The target was a thioesterase from Rhodospirillales.

Target sequence: MSKNSSEERRKNYREFIKVPTRWMDNDVYGHVNNVVYYSYFDTAVNGYLMKNAGLDFRLSQSVGVVVETGCQFHSEVSFPDILDVGIRVRRLGNTSVTYEIGIFREGYDSPAATGYFVHVYVQHGKMIPVPIPDDARAVLKNLLISN

Starting minibinder sequence: QRLKSPLALAAAEELRRRLNDRLASQVPVPLDAEVVFRAEPVEADDPDREAVAATVTVRADGEVRIYRGRVSWPKDATEPEFILN

The two are predicted to dock like this:
């Protein structure tokens, strides 16, 4: 698992996607439920791929399934915060991709949360691993970090 | 320990959902916590079955909490039909 990554900054990520928090995201303590952070990861990555690789999950023959994820929480977020979700790719394999994510509250250069997750691409509806589609792979290469 | 079969991948997704729901029903995770979900194939109790085990590990304040789940299914299954353990 990653070491404490509170020292990551906006400049360390390749692309950013804005994700508004929702009223229903807050828990009874007035803050975003920790589990909801994974939905922000999914929204940012899948939205980016739809927009930039033309990957329409309603029509696609393949989809990414999360097989591993980790997250470190550094500060709280709450509705109505607007999040800048930074993404980069740590590893790009044949059927799998590892994303690294940084969640920044708008206006802050230190992250509220940092994490990663691993997608395995599968045939839609059958869960059979398949190669990452060519259009998605091309876009993911632009996010790939060195080392 | 790669998840290779369709049912193993479906099991991992179901375990992720269930373990995250369990975590969400608990006392809030502290700030500076690290939360890790991981799933892997494991040997089933019965040679005619396959299994996946998963954990959600929460590390905070020098302490570790671990939430575990496991599902199995017959090797000849063609549809998801999971038995929780």

All structures and outcomes described here were computed, and none was measured experimentally.

## Round 1: F37Y

Phe37, in the binder's first strand, lay against target Val67 and Thr69 and shared a backbone hydrogen bond with Thr69. F37Y was predicted to be tolerated, and the starting design remained the baseline. Tyrosine kept these contacts and also reached target Glu68, suggesting that either aromatic ring suited the site.

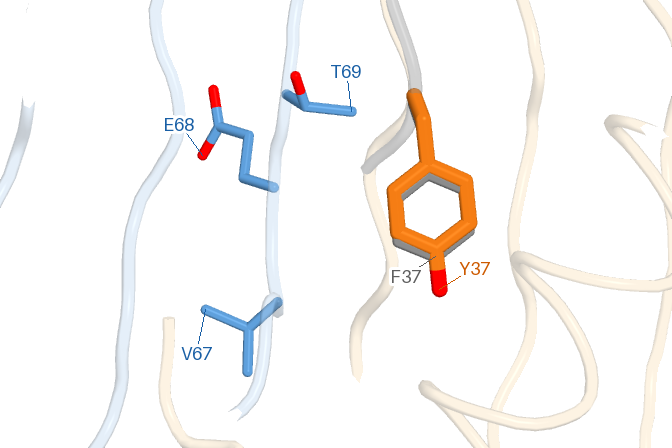
F37Y near target Val67, Glu68 and Thr69, with the old side chain in gray, the new one in orange and target residues in blue. Throughout, dashed lines are the polar contacts of just the one model drawn; the description keeps to bonds found in a majority of the models.

## Round 2: V27G

Val27 sat in a binder loop and made no consistent contact with the target. With V27G, predicted affinity rose, and the variant became the baseline. Gly27 only grazed target Tyr29, so contacts did not explain the gain. Glycine may have allowed a loop conformation that the branched valine disfavored.

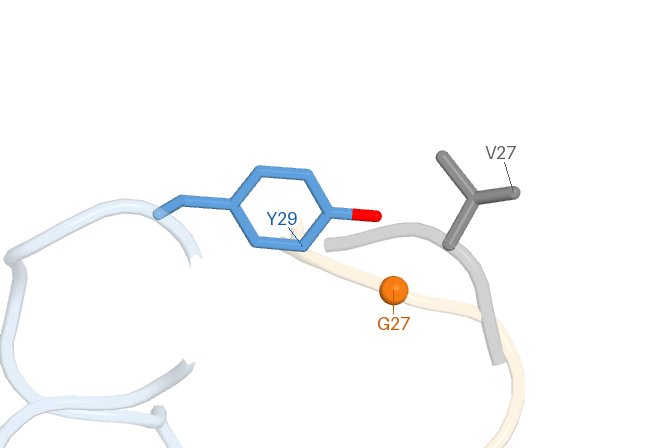
V27G beside target Tyr29.

## Round 3: E13I and E34S

Glu13, in the binder's first helix, had marginal contact with target Met127, while Glu34, in the first strand, rested on target Gln72. Together, E13I and E34S were predicted to stabilize the complex, and both were carried forward.

Ile13 settled against target Val65 and Met127, and Ser34 stayed on Gln72. Binder Leu9 gained contact with Met127, although contacts with target Val35 and Tyr29 were lost elsewhere. Replacing a charge with a hydrophobic side chain plausibly suited the nonpolar surface around Met127, but neither change was tested alone.

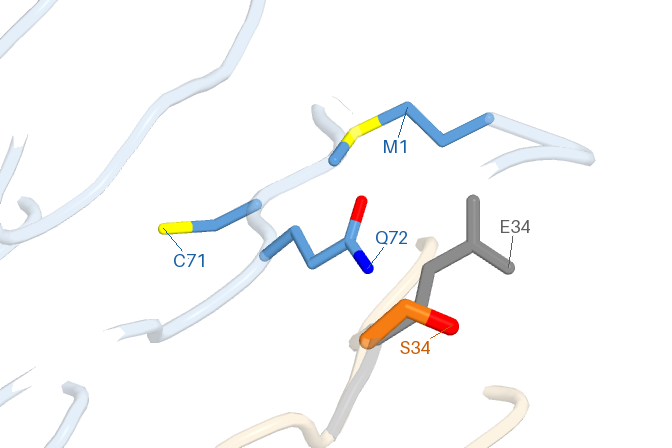
E34S with target Met1, Cys71 and Gln72.

## Round 4: P6W and L9E

In the binder's first helix, Pro6 contacted target Met127 and Ile128, and Leu9 contacted target Val120, Met127 and Pro129. The combination of P6W and L9E was predicted to be severely damaging and was dropped.

The binder shifted, leaving Trp6 without a consistent partner and Glu9 skimming target Val63, Gly64 and Val65. New contacts elsewhere, including a salt bridge from binder Arg16 to target Asp42, did not compensate. The bulky ring, the added charge or both may have dislodged the helix from its hydrophobic patch.

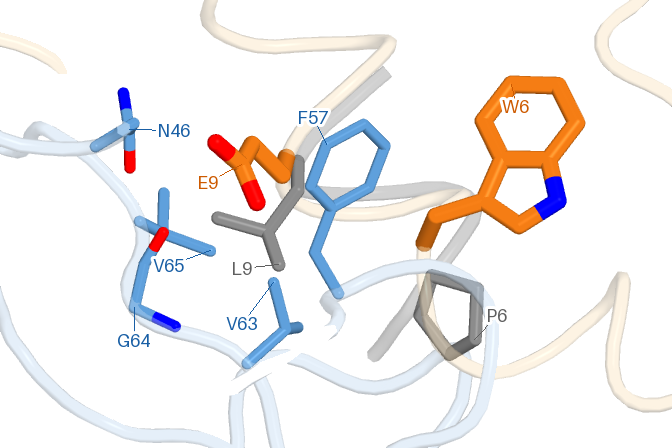
P6W and L9E, with the old binder laid onto the new pose, near target Asn46, Phe57, Val63, Gly64 and Val65.

## Round 5: D32G

Asp32, in the binder's first strand, formed a backbone hydrogen bond with target Phe73. D32G left predicted binding essentially unchanged, and the baseline stood. Glycine preserved the bond, which needs no side chain, and this probably explained the tolerance.

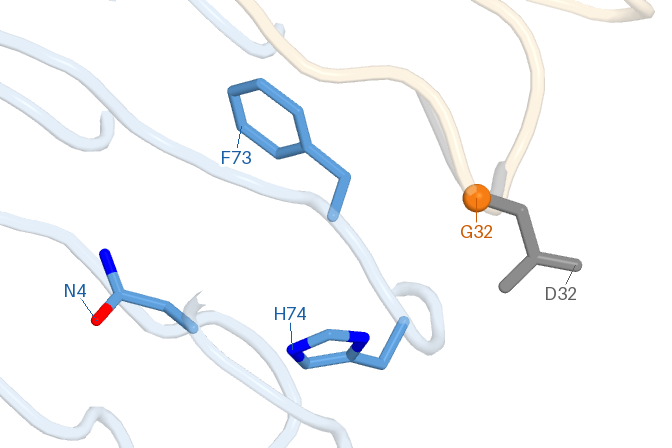
D32G with target Asn4, Phe73 and His74.

## Round 6: P6T

P6T replaced the binder's helical proline, which lay against target Met127 and Ile128. The change was expected to hurt and was not kept. Thr6 still touched Met127 and formed a hydrogen bond to its backbone, but no longer reached Ile128. The new bond apparently could not make up for the packing or rigidity of the proline ring.

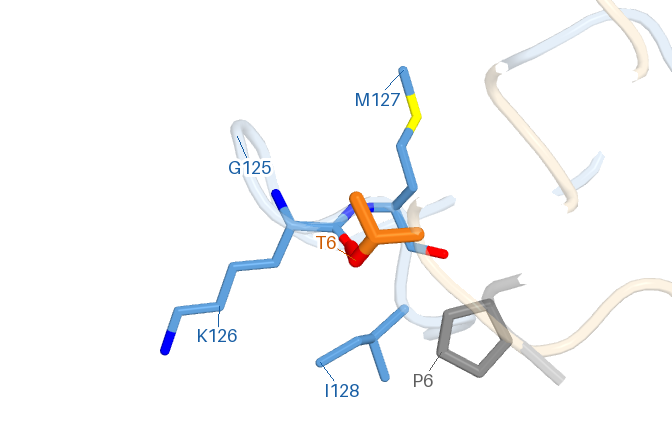
P6T with target Gly125, Lys126, Met127 and Ile128.

## Round 7: S34D

Ser34, in the binder's first strand, touched target Gln72. S34D was predicted to be neutral, so serine was retained. Asp34 kept that contact and added a hydrogen bond to target Ser2, while several contacts elsewhere were gained or lost. A bond so near the target's N-terminus, where chains are often mobile, may have been worth little.

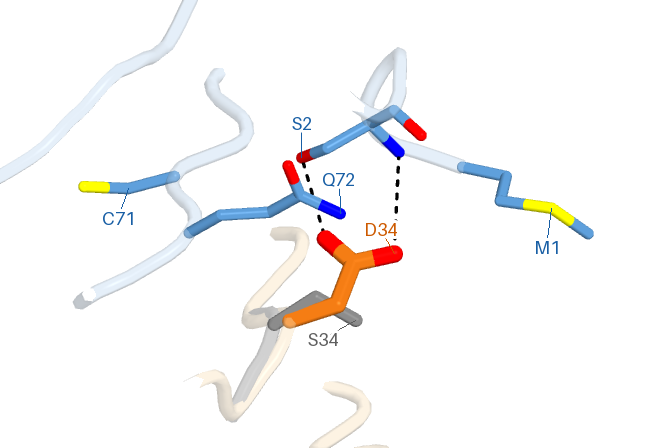
S34D with target Met1, Ser2, Cys71 and Gln72.

## Round 8: L9R

Binder Leu9 projected from the first helix toward target Val120, Met127 and Pro129. With L9R alone, predicted affinity fell sharply, and the baseline was kept. The variant could not be placed reliably on the target, so no new contacts could be assigned. A long, charged side chain was probably incompatible with these nonpolar neighbors.

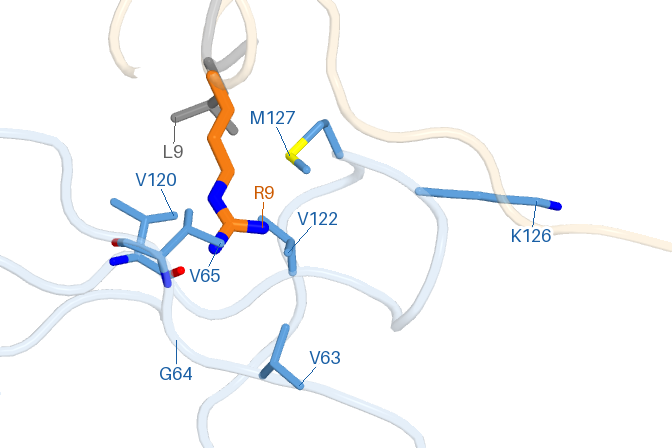
L9R, laid onto the earlier design's pose, among target residues including Val65, Val120, Val122 and Met127.

## Round 9: V36R and R38Y

In the binder's first strand, Val36 lightly brushed target Thr69, Gly70 and Tyr116, and Arg38 lay along target Glu68. V36R with R38Y was predicted to destabilize the complex, and neither was adopted. Arg36 formed a salt bridge with Glu68, which Tyr38 also contacted. That charge pair was evidently not enough to make the combination favorable, and the contacts did not reveal which change carried the cost.

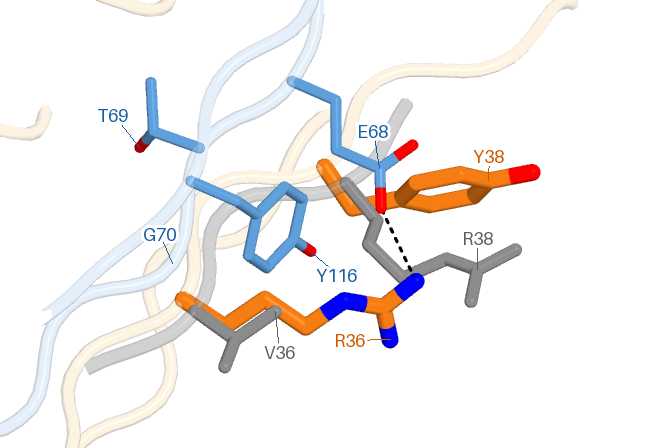
V36R and R38Y with target Glu68, Thr69, Gly70 and Tyr116.

## Round 10: P6N

P6N placed an amide side chain where the binder's helical proline met target Met127 and Ile128. Predicted binding was weaker, and proline stayed. Asn6 retained both contacts and added a hydrogen bond to the backbone of target Lys126, so lost contacts did not account for the result. Taken with P6T, this suggested that proline's nonpolar ring or constrained backbone mattered more than an extra hydrogen bond.

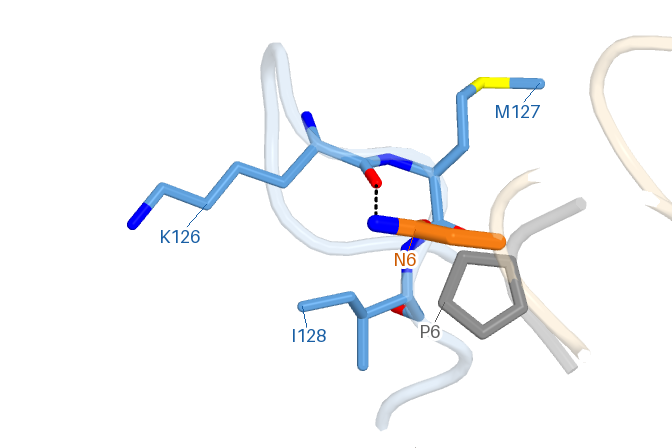
P6N with target Lys126, Met127 and Ile128.

## Round 11: F37I

In the baseline, the binder's strand residue Phe37 touched target Val67 and Glu68 and paired through its backbone with target Thr69. F37I was predicted to be damaging and was set aside. Ile37 kept the backbone bond but contacted target Tyr38 in place of Val67 and Glu68. Since tyrosine had been tolerated, the site appeared to prefer an aromatic ring to a shorter, branched hydrophobic group.

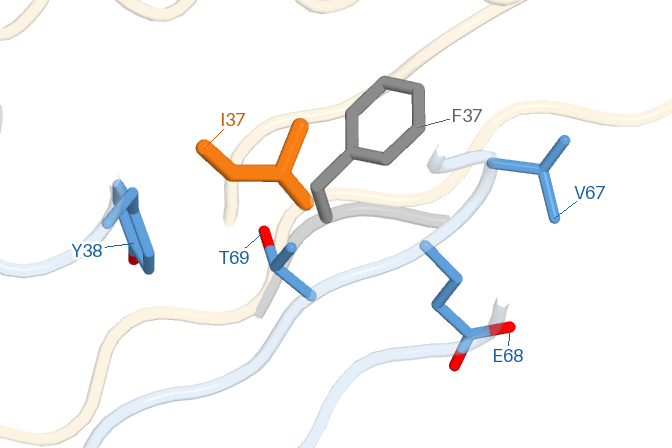
F37I with target Tyr38, Val67, Glu68 and Thr69.

## Round 12: L9Y and R38E

The binder's helical Leu9 contacted target Val120, Met127 and Pro129, and its strand residue Arg38 contacted target Glu68. L9Y and R38E together were expected to hurt greatly and were discarded. No reliable binding geometry emerged. A hydroxyl in the hydrophobic patch and repulsion between binder Glu38 and target Glu68 were both plausible causes, which this round could not separate.

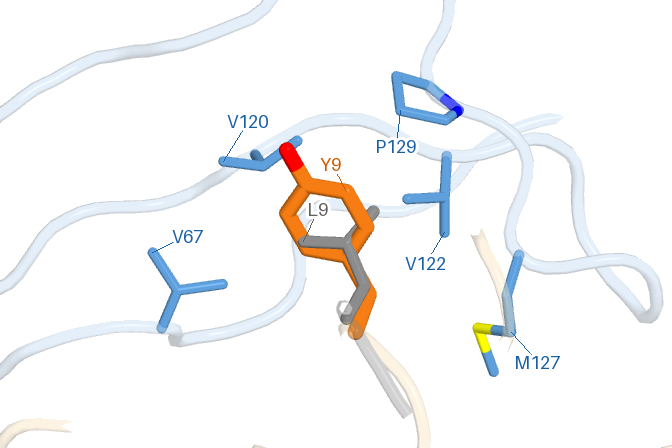
L9Y with target Val67, Val120, Val122, Met127 and Pro129.

## Round 13: L9F

L9F put an aromatic ring at the helix position where binder Leu9 met target Val120, Met127 and Pro129. It was predicted to be tolerated, with no advantage over the baseline, which kept leucine.

Phe9 reached target Val65, Val67, Val120, Val122 and Pro129. Meanwhile, binder Pro6 lost contact with target Ile128, and binder Ile13 with target Met127. The patch seemed able to accept a larger nonpolar residue, perhaps at the expense of neighboring contacts.

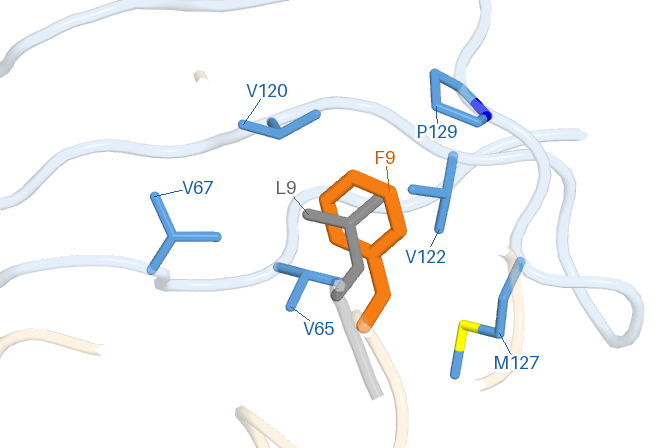
L9F with target Val65, Val67, Val120, Val122, Met127 and Pro129.

## Round 14: P28L and V36H

Pro28, in a binder loop, touched target His31, while the strand residue Val36 lay at the fringe of target Thr69, Gly70 and Tyr116. Predicted affinity fell with P28L and V36H, and the baseline was unchanged. Leu28 contacted target Asn33, and His36 rested against Tyr116. Losing proline may have loosened the loop, but the contacts offered no clear explanation, and neither change was isolated.

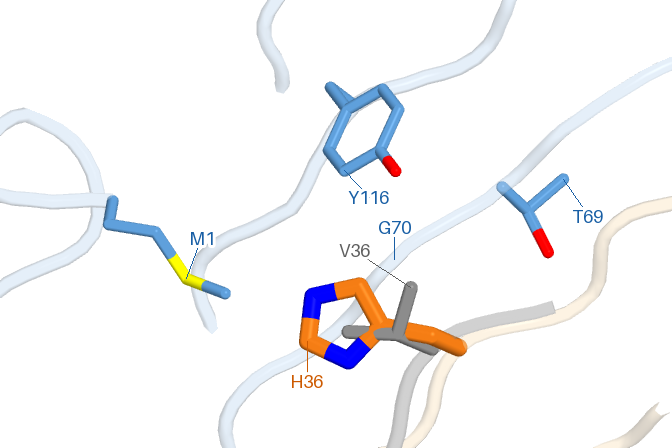
V36H with target Met1, Thr69, Gly70 and Tyr116.

## Round 15: V36N

Binder Val36 made only glancing contact from the first strand with target Thr69, Gly70 and Tyr116. V36N had no appreciable effect on predicted binding and was not carried forward. Asn36 approached the same residues just as loosely, suggesting that this position did not require a hydrophobic side chain.

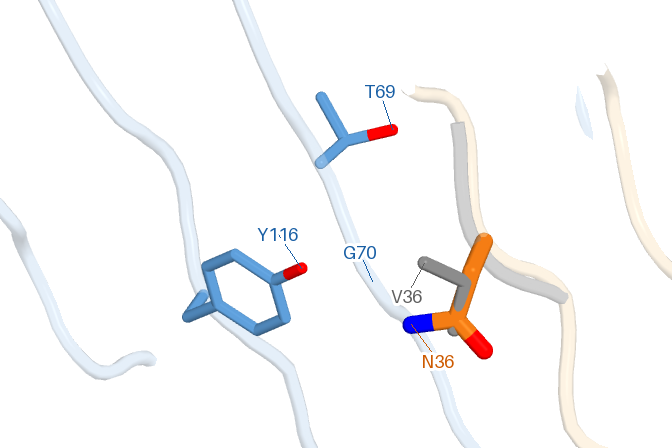
V36N with target Thr69, Gly70 and Tyr116.

## Round 16: N20F

Asn20, in the binder's first helix, lay against target Tyr38. N20F was predicted to be advantageous and entered the baseline.

Phe20 contacted both Val35 and Tyr38 in a target helix, where its ring probably covered nonpolar surface better than the small amide had. Binder Arg16 gained a salt bridge with target Asp42, and the backbone of binder Ala24 gained a hydrogen bond to target Asn33. Binder Leu23 exchanged target Asn34 for Val35, and binder Leu31 lost contact with target Glu76.

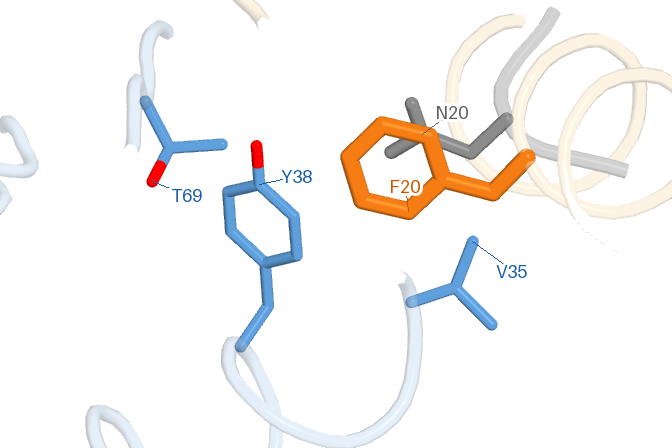
N20F with target Val35, Tyr38 and Thr69.

## Round 17: R16M

Arg16, in the binder's first helix, formed a salt bridge with target Asp42 and leaned on target Val66. R16M was predicted to destabilize the complex, so arginine was retained. Met16 contacted target Val66 and Val67, but the salt bridge disappeared, as did the bond from binder Ala24 to target Asn33. The added nonpolar contact apparently could not replace these polar interactions.

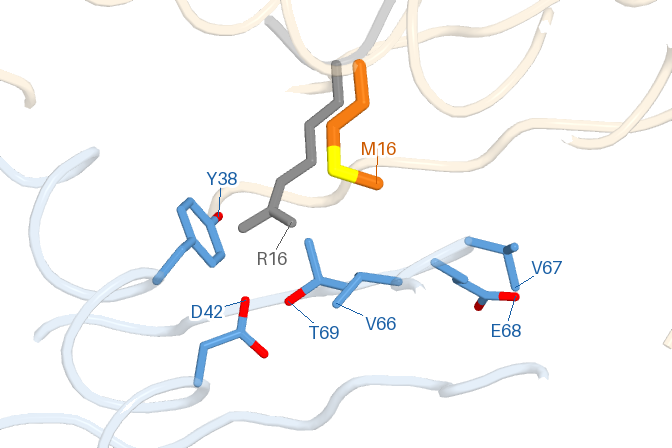
R16M among target residues including Tyr38, Asp42, Val66 and Val67.

## Round 18: L9Y and F37Y

In this baseline, the binder's helical Leu9 touched target Met127 and Pro129, and its strand residue Phe37 touched target Val67 and shared a backbone bond with target Thr69. With L9Y and F37Y, predicted binding was much weaker, and both were dropped.

Tyr9 lay against target Phe57 and Val63, away from leucine's partners. Tyr37 kept the backbone bond and contacted target Val66, Val67 and Thr69. Val67 gained a backbone bond with binder Ala39 but lost contact with binder Leu3. Because F37Y alone had been tolerated, albeit in an earlier baseline, L9Y was the likelier cause. The tolerance of L9F pointed to the hydroxyl as the difficulty.

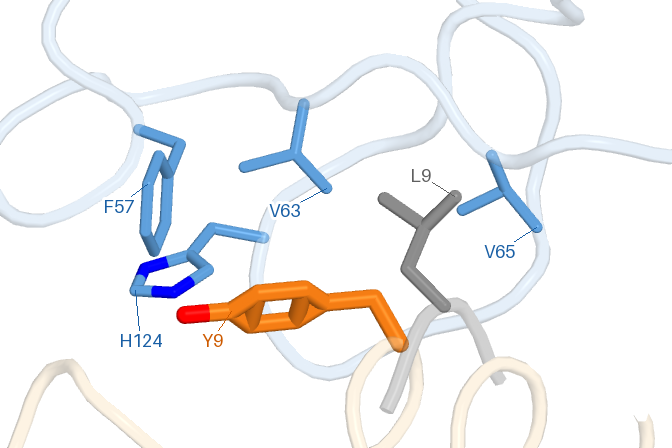
L9Y, with the old binder laid onto the new pose, near target Phe57, Val63, Val65 and His124.

## Round 19: P6A and S34E

The binder's helical Pro6 rested on target Met127 and Ile128, and its strand residue Ser34 made slight contact with target Cys71 and Gln72. P6A with S34E was predicted to be strongly damaging, and the baseline stood.

Ala6 touched Met127 and formed a backbone hydrogen bond with it but lost Ile128, while Glu34 had the same faint contacts as serine. The bond from binder Ala24 to target Asn33 was also lost. The result agreed with the other replacements of Pro6, although a cost from restoring Glu34 could not be excluded.

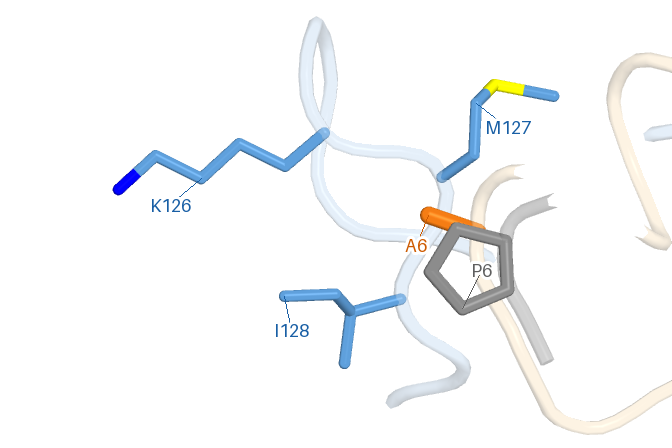
P6A with target Lys126, Met127 and Ile128.

## Final design

The best design was the baseline established in round 16, carrying E13I, N20F, V27G and E34S. Its predicted binding was much stronger than that of the starting design, and its interface was modelled with confidence.

Final sequence: QRLKSPLALAAAIELRRRLFDRLASQGPVPLDASVVFRAEPVEADDPDREAVAATVTVRADGEVRIYRGRVSWPKDATEPEFILN

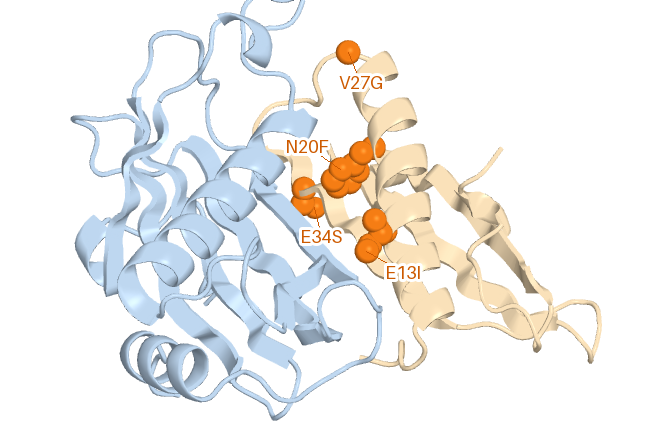
The final complex, with the target in pale blue, the binder in pale orange and side chains that differ from the start as orange spheres.

## What the predictions favored

The predictions favored a nonpolar helix face against target Val65, Met127, Ile128 and Pro129. On the binder, this meant proline at position 6, leucine or phenylalanine at 9, and probably isoleucine at 13, whose benefit was seen only together with E34S. Farther along the helix, they favored arginine at 16 to pair with target Asp42 and phenylalanine at 20 to cover target Val35 and Tyr38. Glycine was preferred to valine at loop position 27.

The binder's first strand supplied backbone hydrogen bonds from positions 32, 33, 35 and 37 to target Phe73, Cys71 and Thr69. An aromatic ring was favored at 37, beside target Val67, whereas positions 32, 34 and 36 each tolerated a small replacement. Binder Arg38 formed a salt bridge with target Glu68 in the final model, though its contribution was never isolated.

The predictions argued most strongly against charged or hydroxyl-bearing side chains at binder position 9, although only arginine was tested alone among them. They also disfavored replacing Pro6, exchanging Arg16 for methionine, and putting isoleucine in place of the ring at 37. A new hydrogen bond or salt bridge did not by itself signal stronger predicted binding.